The target is the BglII control element from the Bacillus subtilis group: MDIRERFGKTVSSIRRKQNLSQEKLAEISKLDRTYIGGVERGERNLSLLNIERLSNALQMEISEVFRLMEGDTHNED

The starting binder is a nanobody (VHH): QVQLVESGGALVQPGGSLRLSCAASGFAVSEYSMRWYRQAPGKEREWVAGMISHSGKTSYEDSVKGRFTISRDDARNTVYLQMNSLKPEDTAVYYCNVLMREIYWGQGTQVTVSS

Predicted starting complex, target first:
């Protein structure tokens, strides 16, 4: 699985567990909802700055987000 | 075992102040990002404030900015929500949470702002 897809699934999982809509995440992050949707579907190769912006909007450290992404050895589509 | 216990909820007058506590066990509050949520009667549970673990960076929902402050005491393993200039619309059950592989919630503490 491509890293863009793995990251996108992780963001989507975190957002849903935190009871945040894509629209709310867009509002908090100051990113377009369409961009958020594309990230979650693995369609975007994010800049380091946007990774930080999304992590902050999820109220998580960048390392926490990547730890969840890399710790998911059984996440199948 | 991860456990979160909220306390400090009370009945307060509009314009009053209140400090909520979230006592954590099973992990260090300095190592995981923590969040406050609230649930008003008949509404869904909504995000209020968050604190990122190592950087300590805070963020707030627009309606509470400038009135609420999230902080933590690592020695007591406790996260706080200082609530100033309280309004009737702040009436809710307040919850803290932590996200590891799963999300963990406390039982909640009731805040009532009565005009």
């Amino acid at each position: 699985m491509d890293i863009r897809e793995r990251f996108g699934k992780t963001v989507s999982s975190i957002r849903r567990k935190q009871n945040l809509s894509q629209e709310k995440l867009a509002e908090i992050s100051k990113l377009d909802r369409t961009y958020i949707g594309g990230v979650e579907r693995g369609e975007r190769n994010l800049s380091l700055l946007n990774i930080e912006r999304l992590s902050n909007a999820l109220q998580m450290e960048i390392s926490e987000v990547f730890r969840l992404m890399e710790g998911d050895t059984h996440n199948e589509d | 075992q991860v456990q979160l216990v909220e306390s400090g909820g009370a009945l307060v007058q509009p314009g009053g102040s209140l400090r909520l506590s979230c006592a954590a066990s099973g992990f260090a509050v300095s190592e995981y990002s923590m969040r406050w949520y609230r649930q008003a009667p008949g509404k869904e549970r909504e995000w209020v404030a968050g604190m990122i673990s190592h950087s300590g960076k805070t963020s707030y929902e627009d309606s509470v900015k400038g009135r609420f402050t999230i902080s933590r005491d690592d020695a007591r393993n406790t996260v706080y929500l200082q609530m100033n200039s309280l309004k009737p619309e702040d009436t809710a059950v307040y919850y803290c949470n932590v996200l590891m592989r799963e999300i963990y919630w406390g039982q909640g503490t009731q805040v009532t702002v009565s005009s």

The site runs from the target's helical Ile14, Lys17 and Gln18, past Lys24, Ile28 and Asn56, to the loop of Gln59, Met60 and Glu61 and on to helical Glu64 and Leu68. The binder meets it with all three CDRs and part of its framework, and is numbered sequentially, with no antibody scheme. All structures and binding outcomes here are computed predictions, not laboratory measurements.

The first candidate is S33H, in CDR1, where Ser33 hydrogen-bonds to the target's Glu64 through both backbone and side chain. Per the prediction, S33H appears to compromise binding severely. The model finds no reliable pose, so the new contacts are unknown. A small hydroxyl suits a nearby carboxylate, and a histidine ring is probably too bulky to keep that geometry.

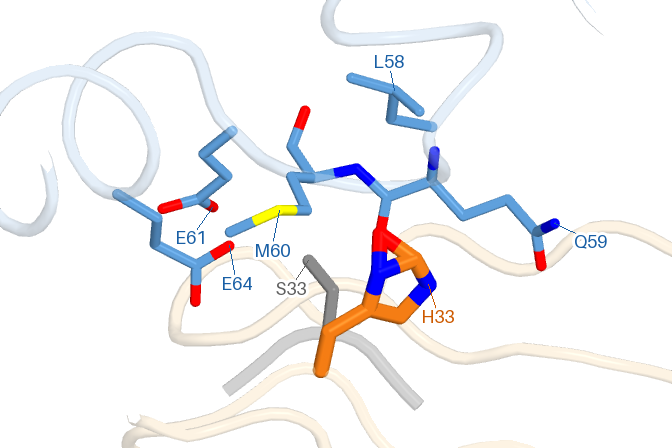
S33H near the target's Glu61 and Glu64, with the old side chain gray, the new one orange and target residues blue. Only one of the repeated predictions is pictured each time, with dashes for its possible hydrogen bonds; the text goes by what most predictions agree on, which may be fewer bonds.

G50H+H54N makes two replacements in CDR2. Gly50 only grazes the target's Gln59, while His54 rests against and hydrogen-bonds to the target's Glu61. Introduced into the binder, the pair gives a predicted affinity that is badly compromised. The complex is too uncertain to read. Histidine may not fit where glycine sat, but the two effects cannot be separated.

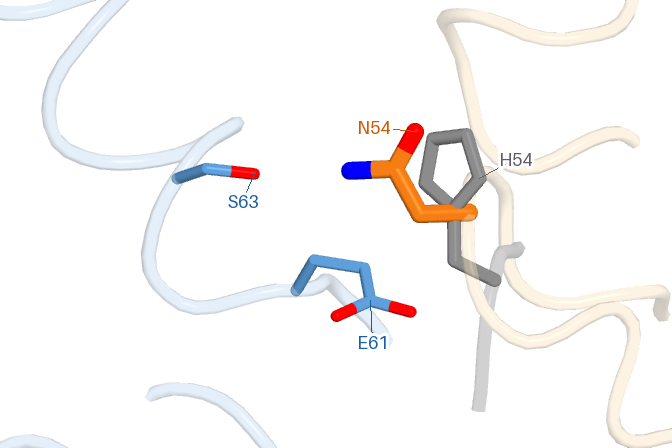
H54N beside the target's Glu61 and Ser63.

G50R+R101L pairs another replacement at Gly50 with one in CDR3, where Arg101 bonds through its backbone to the target's Lys17 and also hydrogen-bonds to the backbone of the target's Gly71. This variant is predicted to bind the target far worse. Again no dependable pose emerges. Crowding at position 50 or the loss of arginine's polar tip could be responsible.

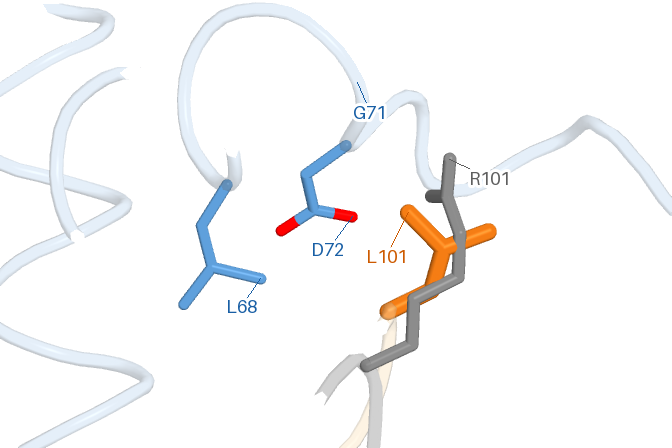
R101L with the target's Leu68, Gly71 and Asp72.

R35K replaces a CDR1 arginine that lies against the target's Gln18 and Gln59 and hydrogen-bonds to the Gln59 backbone. In the model, the mutation sharply compromises affinity for the target. The binder can no longer be placed with confidence. Since lysine keeps the charge, the position probably depends on the reach and flat, hydrogen-bonding guanidinium of arginine.

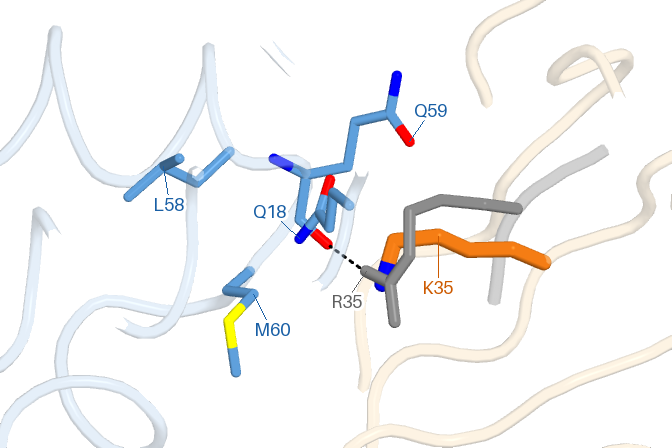
R35K among the target's Gln18, Leu58, Gln59 and Met60.

I52N alters CDR2, where Ile52 sits against the target's Asn56, Gln59, Met60 and Glu61. The computed binding outcome, compared with the parent sequence, is a loss. Asn52 hydrogen-bonds to the Met60 backbone and still touches Met60 and Glu61, but leaves Asn56 and Gln59. The binder's Ser55 gains two hydrogen bonds to the target's Glu61, while its Ser53 loses one. In this setting the new bonds apparently do not repay the lost contacts.

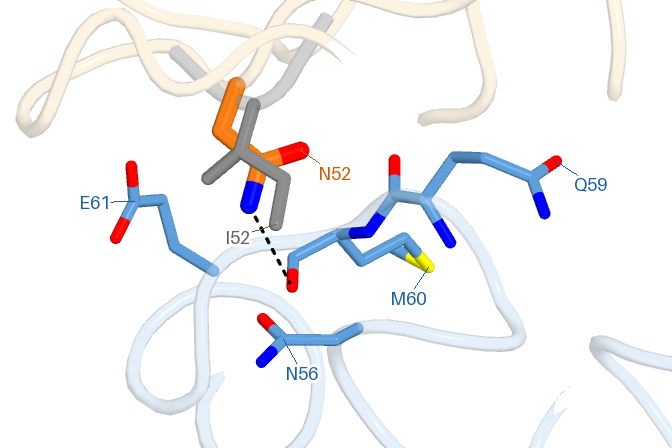
I52N against the target's Asn56, Gln59, Met60 and Glu61.

L99S is in CDR3, where Leu99 nestles among the target's Ile14, Lys17, Met60 and Leu68. Per the prediction, L99S appears to weaken binding greatly. No trustworthy pose remains. Those target side chains, including the lysine's hydrocarbon stem, form a greasy patch that a short, polar serine would probably leave uncovered.

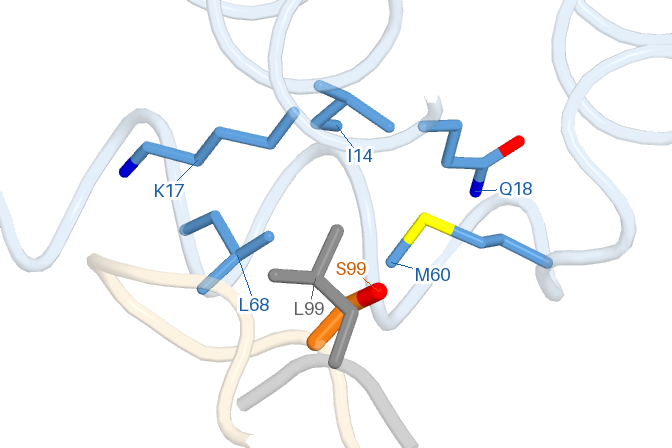
L99S facing the target's Ile14, Lys17, Gln18, Met60 and Leu68.

Y32L+H54K spans two loops. In CDR1, Tyr32 only brushes the target's Glu64 and Arg67, and in CDR2, His54 contacts and hydrogen-bonds to the target's Glu61. Together the replacements give a predicted affinity that is improved, and this candidate becomes the parent sequence. Leu32 hardly reaches Glu64. Lys54 lies along the target's Glu61 and bonds to it through the backbone, as the binder's Ser55 now does, while Ser53 loses its bond. A positive charge may suit this acidic stretch, although no salt bridge appears and neither replacement is tested alone.

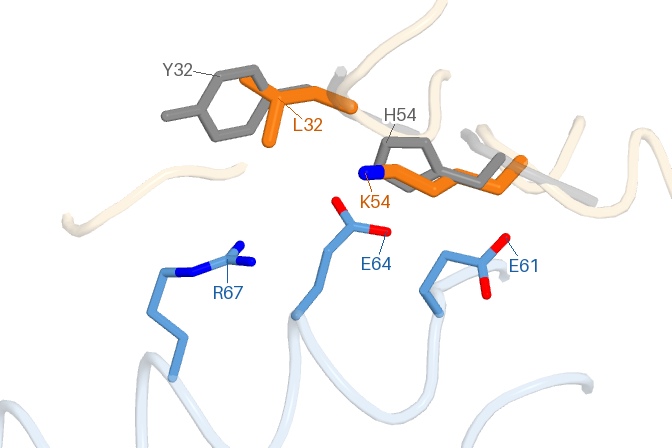
H54K and Y32L with the target's Glu61, Glu64 and Arg67.

G50P+S55L changes the binder's Gly50, still in glancing contact with the target's Gln59, and its Ser55, whose backbone bonds to the target's Glu61. The variant is expected to bind the target much worse. Pro50 makes no consistent contact, and Leu55 merely leans on Glu61. The binder's Met51 and Ser53 pick up contacts, but Arg35 loses the target's Gln18, and Ile52 loses Asn56 and Gln59. Proline may distort the start of CDR2, and leucine is a poor partner for a carboxylate.

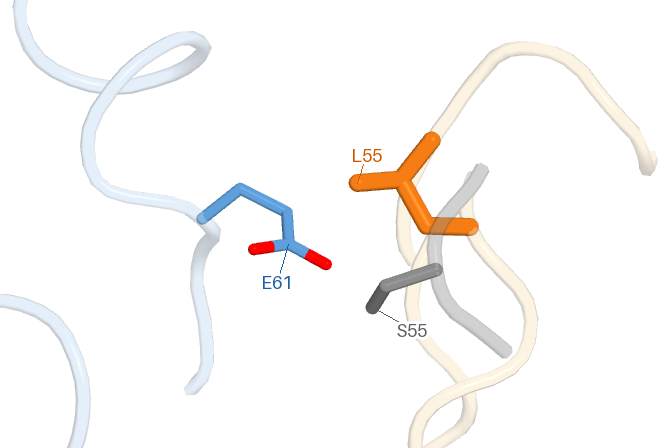
S55L near the target's Glu61, with the old binder laid onto the new pose.

R35Y+I52H puts rings in place of Arg35, which spans the target's Gln18 and Gln59, and Ile52, which covers the target's Asn56 and Gln59 through Glu61. The double mutation heavily compromises modelled affinity. The pose is unresolved. Losing Arg35 could be enough, judging from R35K, but histidine may contribute.

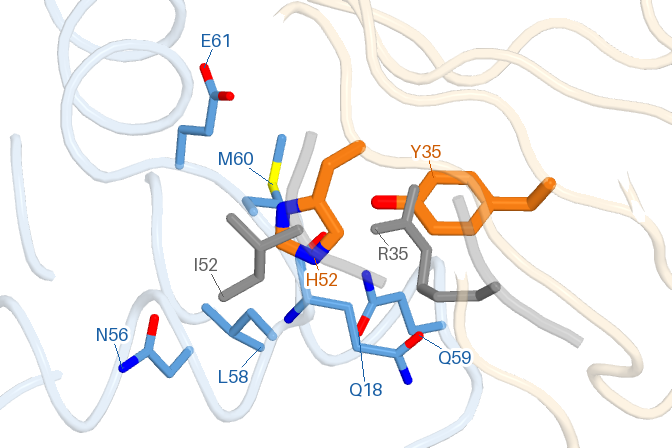
I52H and R35Y around the target's Gln18, Asn56 and Leu58 through Glu61.

I52N is next made in the parent sequence carrying Y32L+H54K, where Ile52 still touches the target's Asn56, Gln59, Met60 and Glu61. The predicted binding outcome is a gain, and the replacement is carried forward. Asn52 makes the same Met60 and Glu61 contacts as before, but now also hydrogen-bonds to Asn56. The binder's Lys57 settles against Asn56, and the Ser53 backbone and Ser55 side chain add bonds to the target's Glu61. The same replacement thus has opposite effects in two backgrounds, perhaps because the altered loops let the amide find both of its partners.

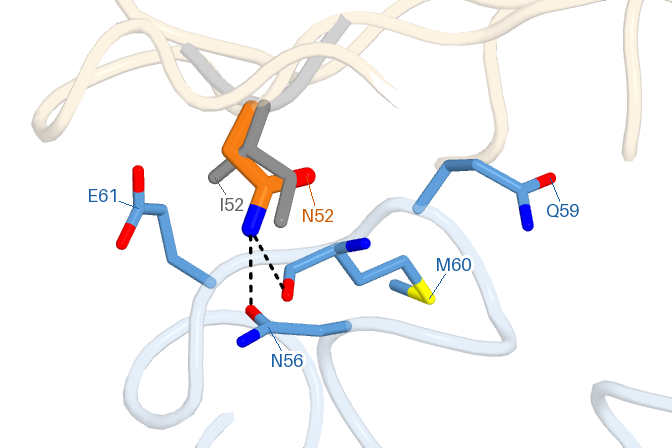
I52N beside the target's Asn56, Gln59, Met60 and Glu61.

R35T+N52K replaces Arg35, with its hold on the target's Gln18 and Gln59, and Asn52, with its bonds to the target's Asn56 and Met60 backbone. Per the model, the pair appears to compromise binding severely. No credible pose is found. Threonine is probably too short to stand in for arginine, and lysine cannot both donate and accept hydrogen bonds as an amide does.

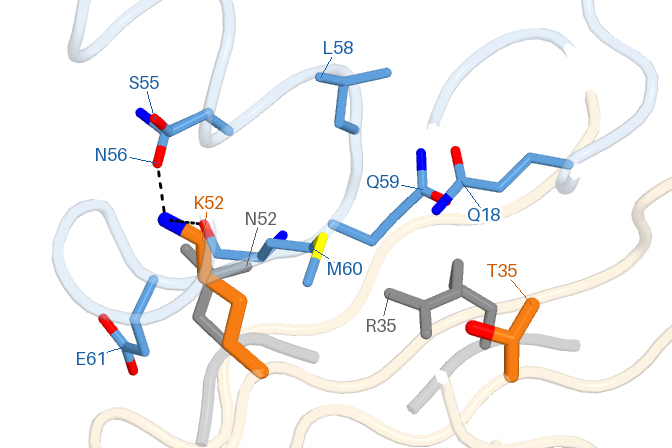
N52K and R35T with the target's Gln18, Ser55, Asn56 and Leu58 through Glu61.

L99I swaps in an isomer of the leucine that contacts the target's Ile14, Lys17, Met60 and Leu68. Introduced into the binder, it gives a computed affinity that is greatly reduced. Ile99 touches only Gln18 and Met60. The binder's Tyr37 gains a hydrogen bond to Gln18, while Arg35 loses its contact there. Branching closer to the backbone seems to keep the side chain from reaching across the patch, so hydrophobicity alone is not enough.

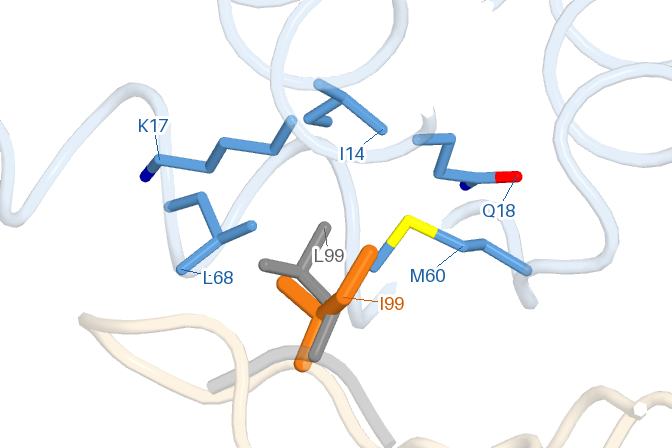
L99I among the target's Ile14, Lys17, Gln18, Met60 and Leu68.

R35L+R101L replaces two arginines. Arg35 bridges the target's Gln18 and Gln59, while Arg101 keeps its backbone bond to the target's Lys17 and by now rests on its Asn75. This variant is predicted to bind far worse. The model cannot settle on a pose. Leucine offers no side-chain hydrogen bond to the Gln59 backbone, a plausible cause, and the share due to R101L is unknown.

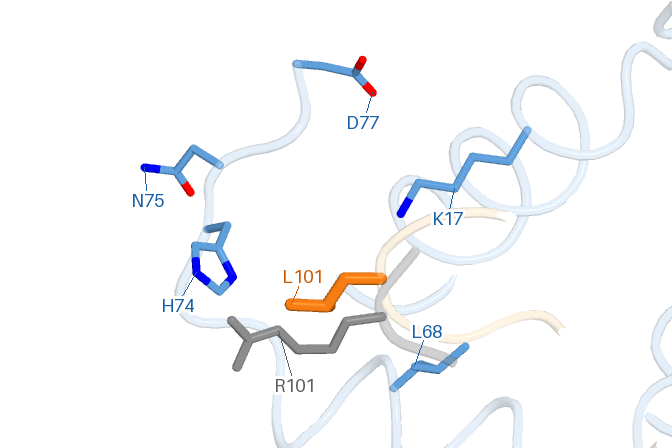
R101L near the target's Lys17, Leu68, His74, Asn75 and Asp77.

S33F+I103F replaces Ser33, doubly bonded to the target's Glu64, and CDR3's Ile103, which lies on the target's Lys17 and Gln18. The double mutation is expected to cut affinity for the target sharply. There is no firm pose to inspect. A ring at position 33 probably disrupts the Glu64 bonds, as inferred for S33H, which leaves the effect of Phe103 open.

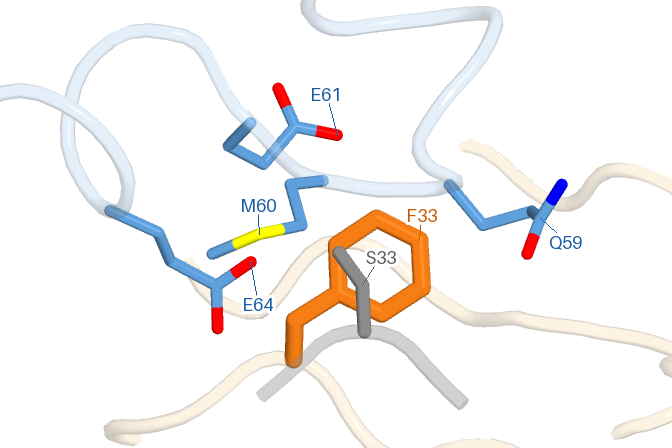
S33F by the target's Gln59, Met60, Glu61 and Glu64.

L99F brings an aromatic ring to the position where Leu99 meets the target's Ile14, Lys17, Met60 and Leu68. Against the parent sequence, the modelled binding outcome is a loss. Phe99 keeps all four contacts and adds Gln18, and the binder's Glu102 forms a salt bridge with Lys17. However, Arg35 loses its Gln18 contact and Arg101 its backbone bond to Lys17. The ring seems to cover the patch at the cost of displacing its neighbors, a milder penalty than with serine or isoleucine.

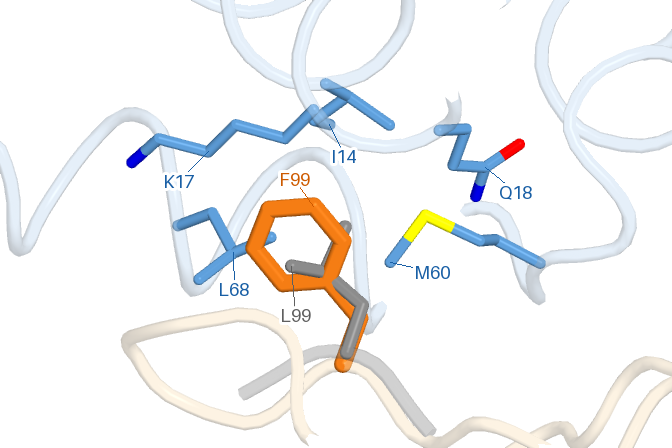
L99F against the target's Ile14, Lys17, Gln18, Met60 and Leu68.

L32P+N52K changes Leu32, which scarcely meets the target's Glu64, and Asn52, bonded to the target's Asn56 and Met60 backbone. Per the prediction, the pair appears to compromise binding heavily. Pro32 remains peripheral. Lys52 hydrogen-bonds to the target's Ser55 and Asn56 but gives up the Met60 backbone bond. The binder's Ser53 also loses its bond to the target's Glu61, and Leu99 slips off Lys17. Lysine may be too long for the CDR2 network, or proline may strain CDR1.

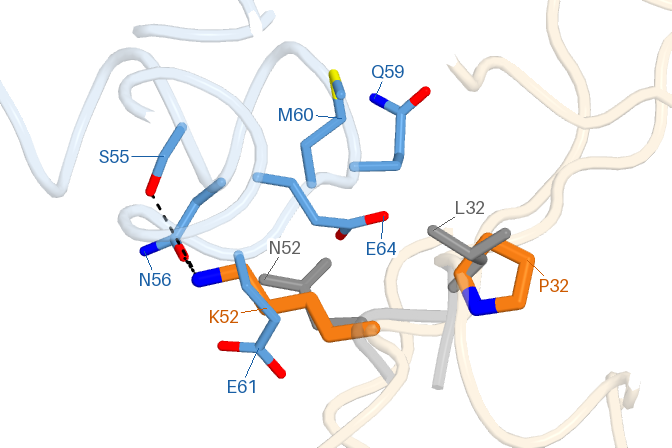
N52K and L32P with the target's Ser55, Asn56, Gln59, Met60, Glu61 and Glu64.

The best design carries Y32L+I52N+H54K and is predicted to bind far better than the start, with a confidently modelled interface: QVQLVESGGALVQPGGSLRLSCAASGFAVSELSMRWYRQAPGKEREWVAGMNSKSGKTSYEDSVKGRFTISRDDARNTVYLQMNSLKPEDTAVYYCNVLMREIYWGQGTQVTVSS

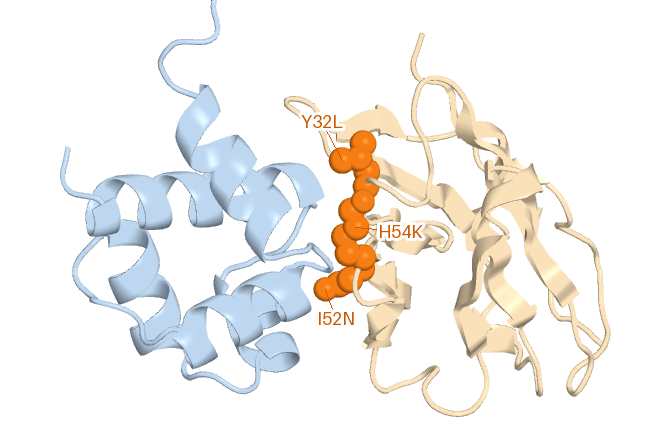
The whole final complex, target pale blue and binder pale orange, with side chains that differ from the start as orange spheres.

For this target, the predictions favor a binder with leucine at 99 on the Ile14, Met60 and Leu68 patch, arginine at 35 between Gln18 and Gln59, and a small serine at 33 against Glu64. Every single replacement tried at these positions lowers predicted binding, even conservative ones. They also favor a polar CDR2, with residues 53 to 55 bonding to the target's Glu61 and Asn52 linking Asn56 to the Met60 backbone, though Asn52 helps only once Leu32 and Lys54 are present.

The models disfavor rings at 33, lysine at 35, and smaller, larger or differently branched side chains at 99. Replacing Gly50 or Arg101, or putting lysine at 52, also looks unpromising, although the evidence comes only from paired replacements. The framework contacts remain untested: the binder's Tyr37 with Gln18, Arg45 with Asn19, Trp47 with Ile28 and Gln59, its own Glu61 in a salt bridge with Lys24, and Asp62 close to the like-charged Glu27.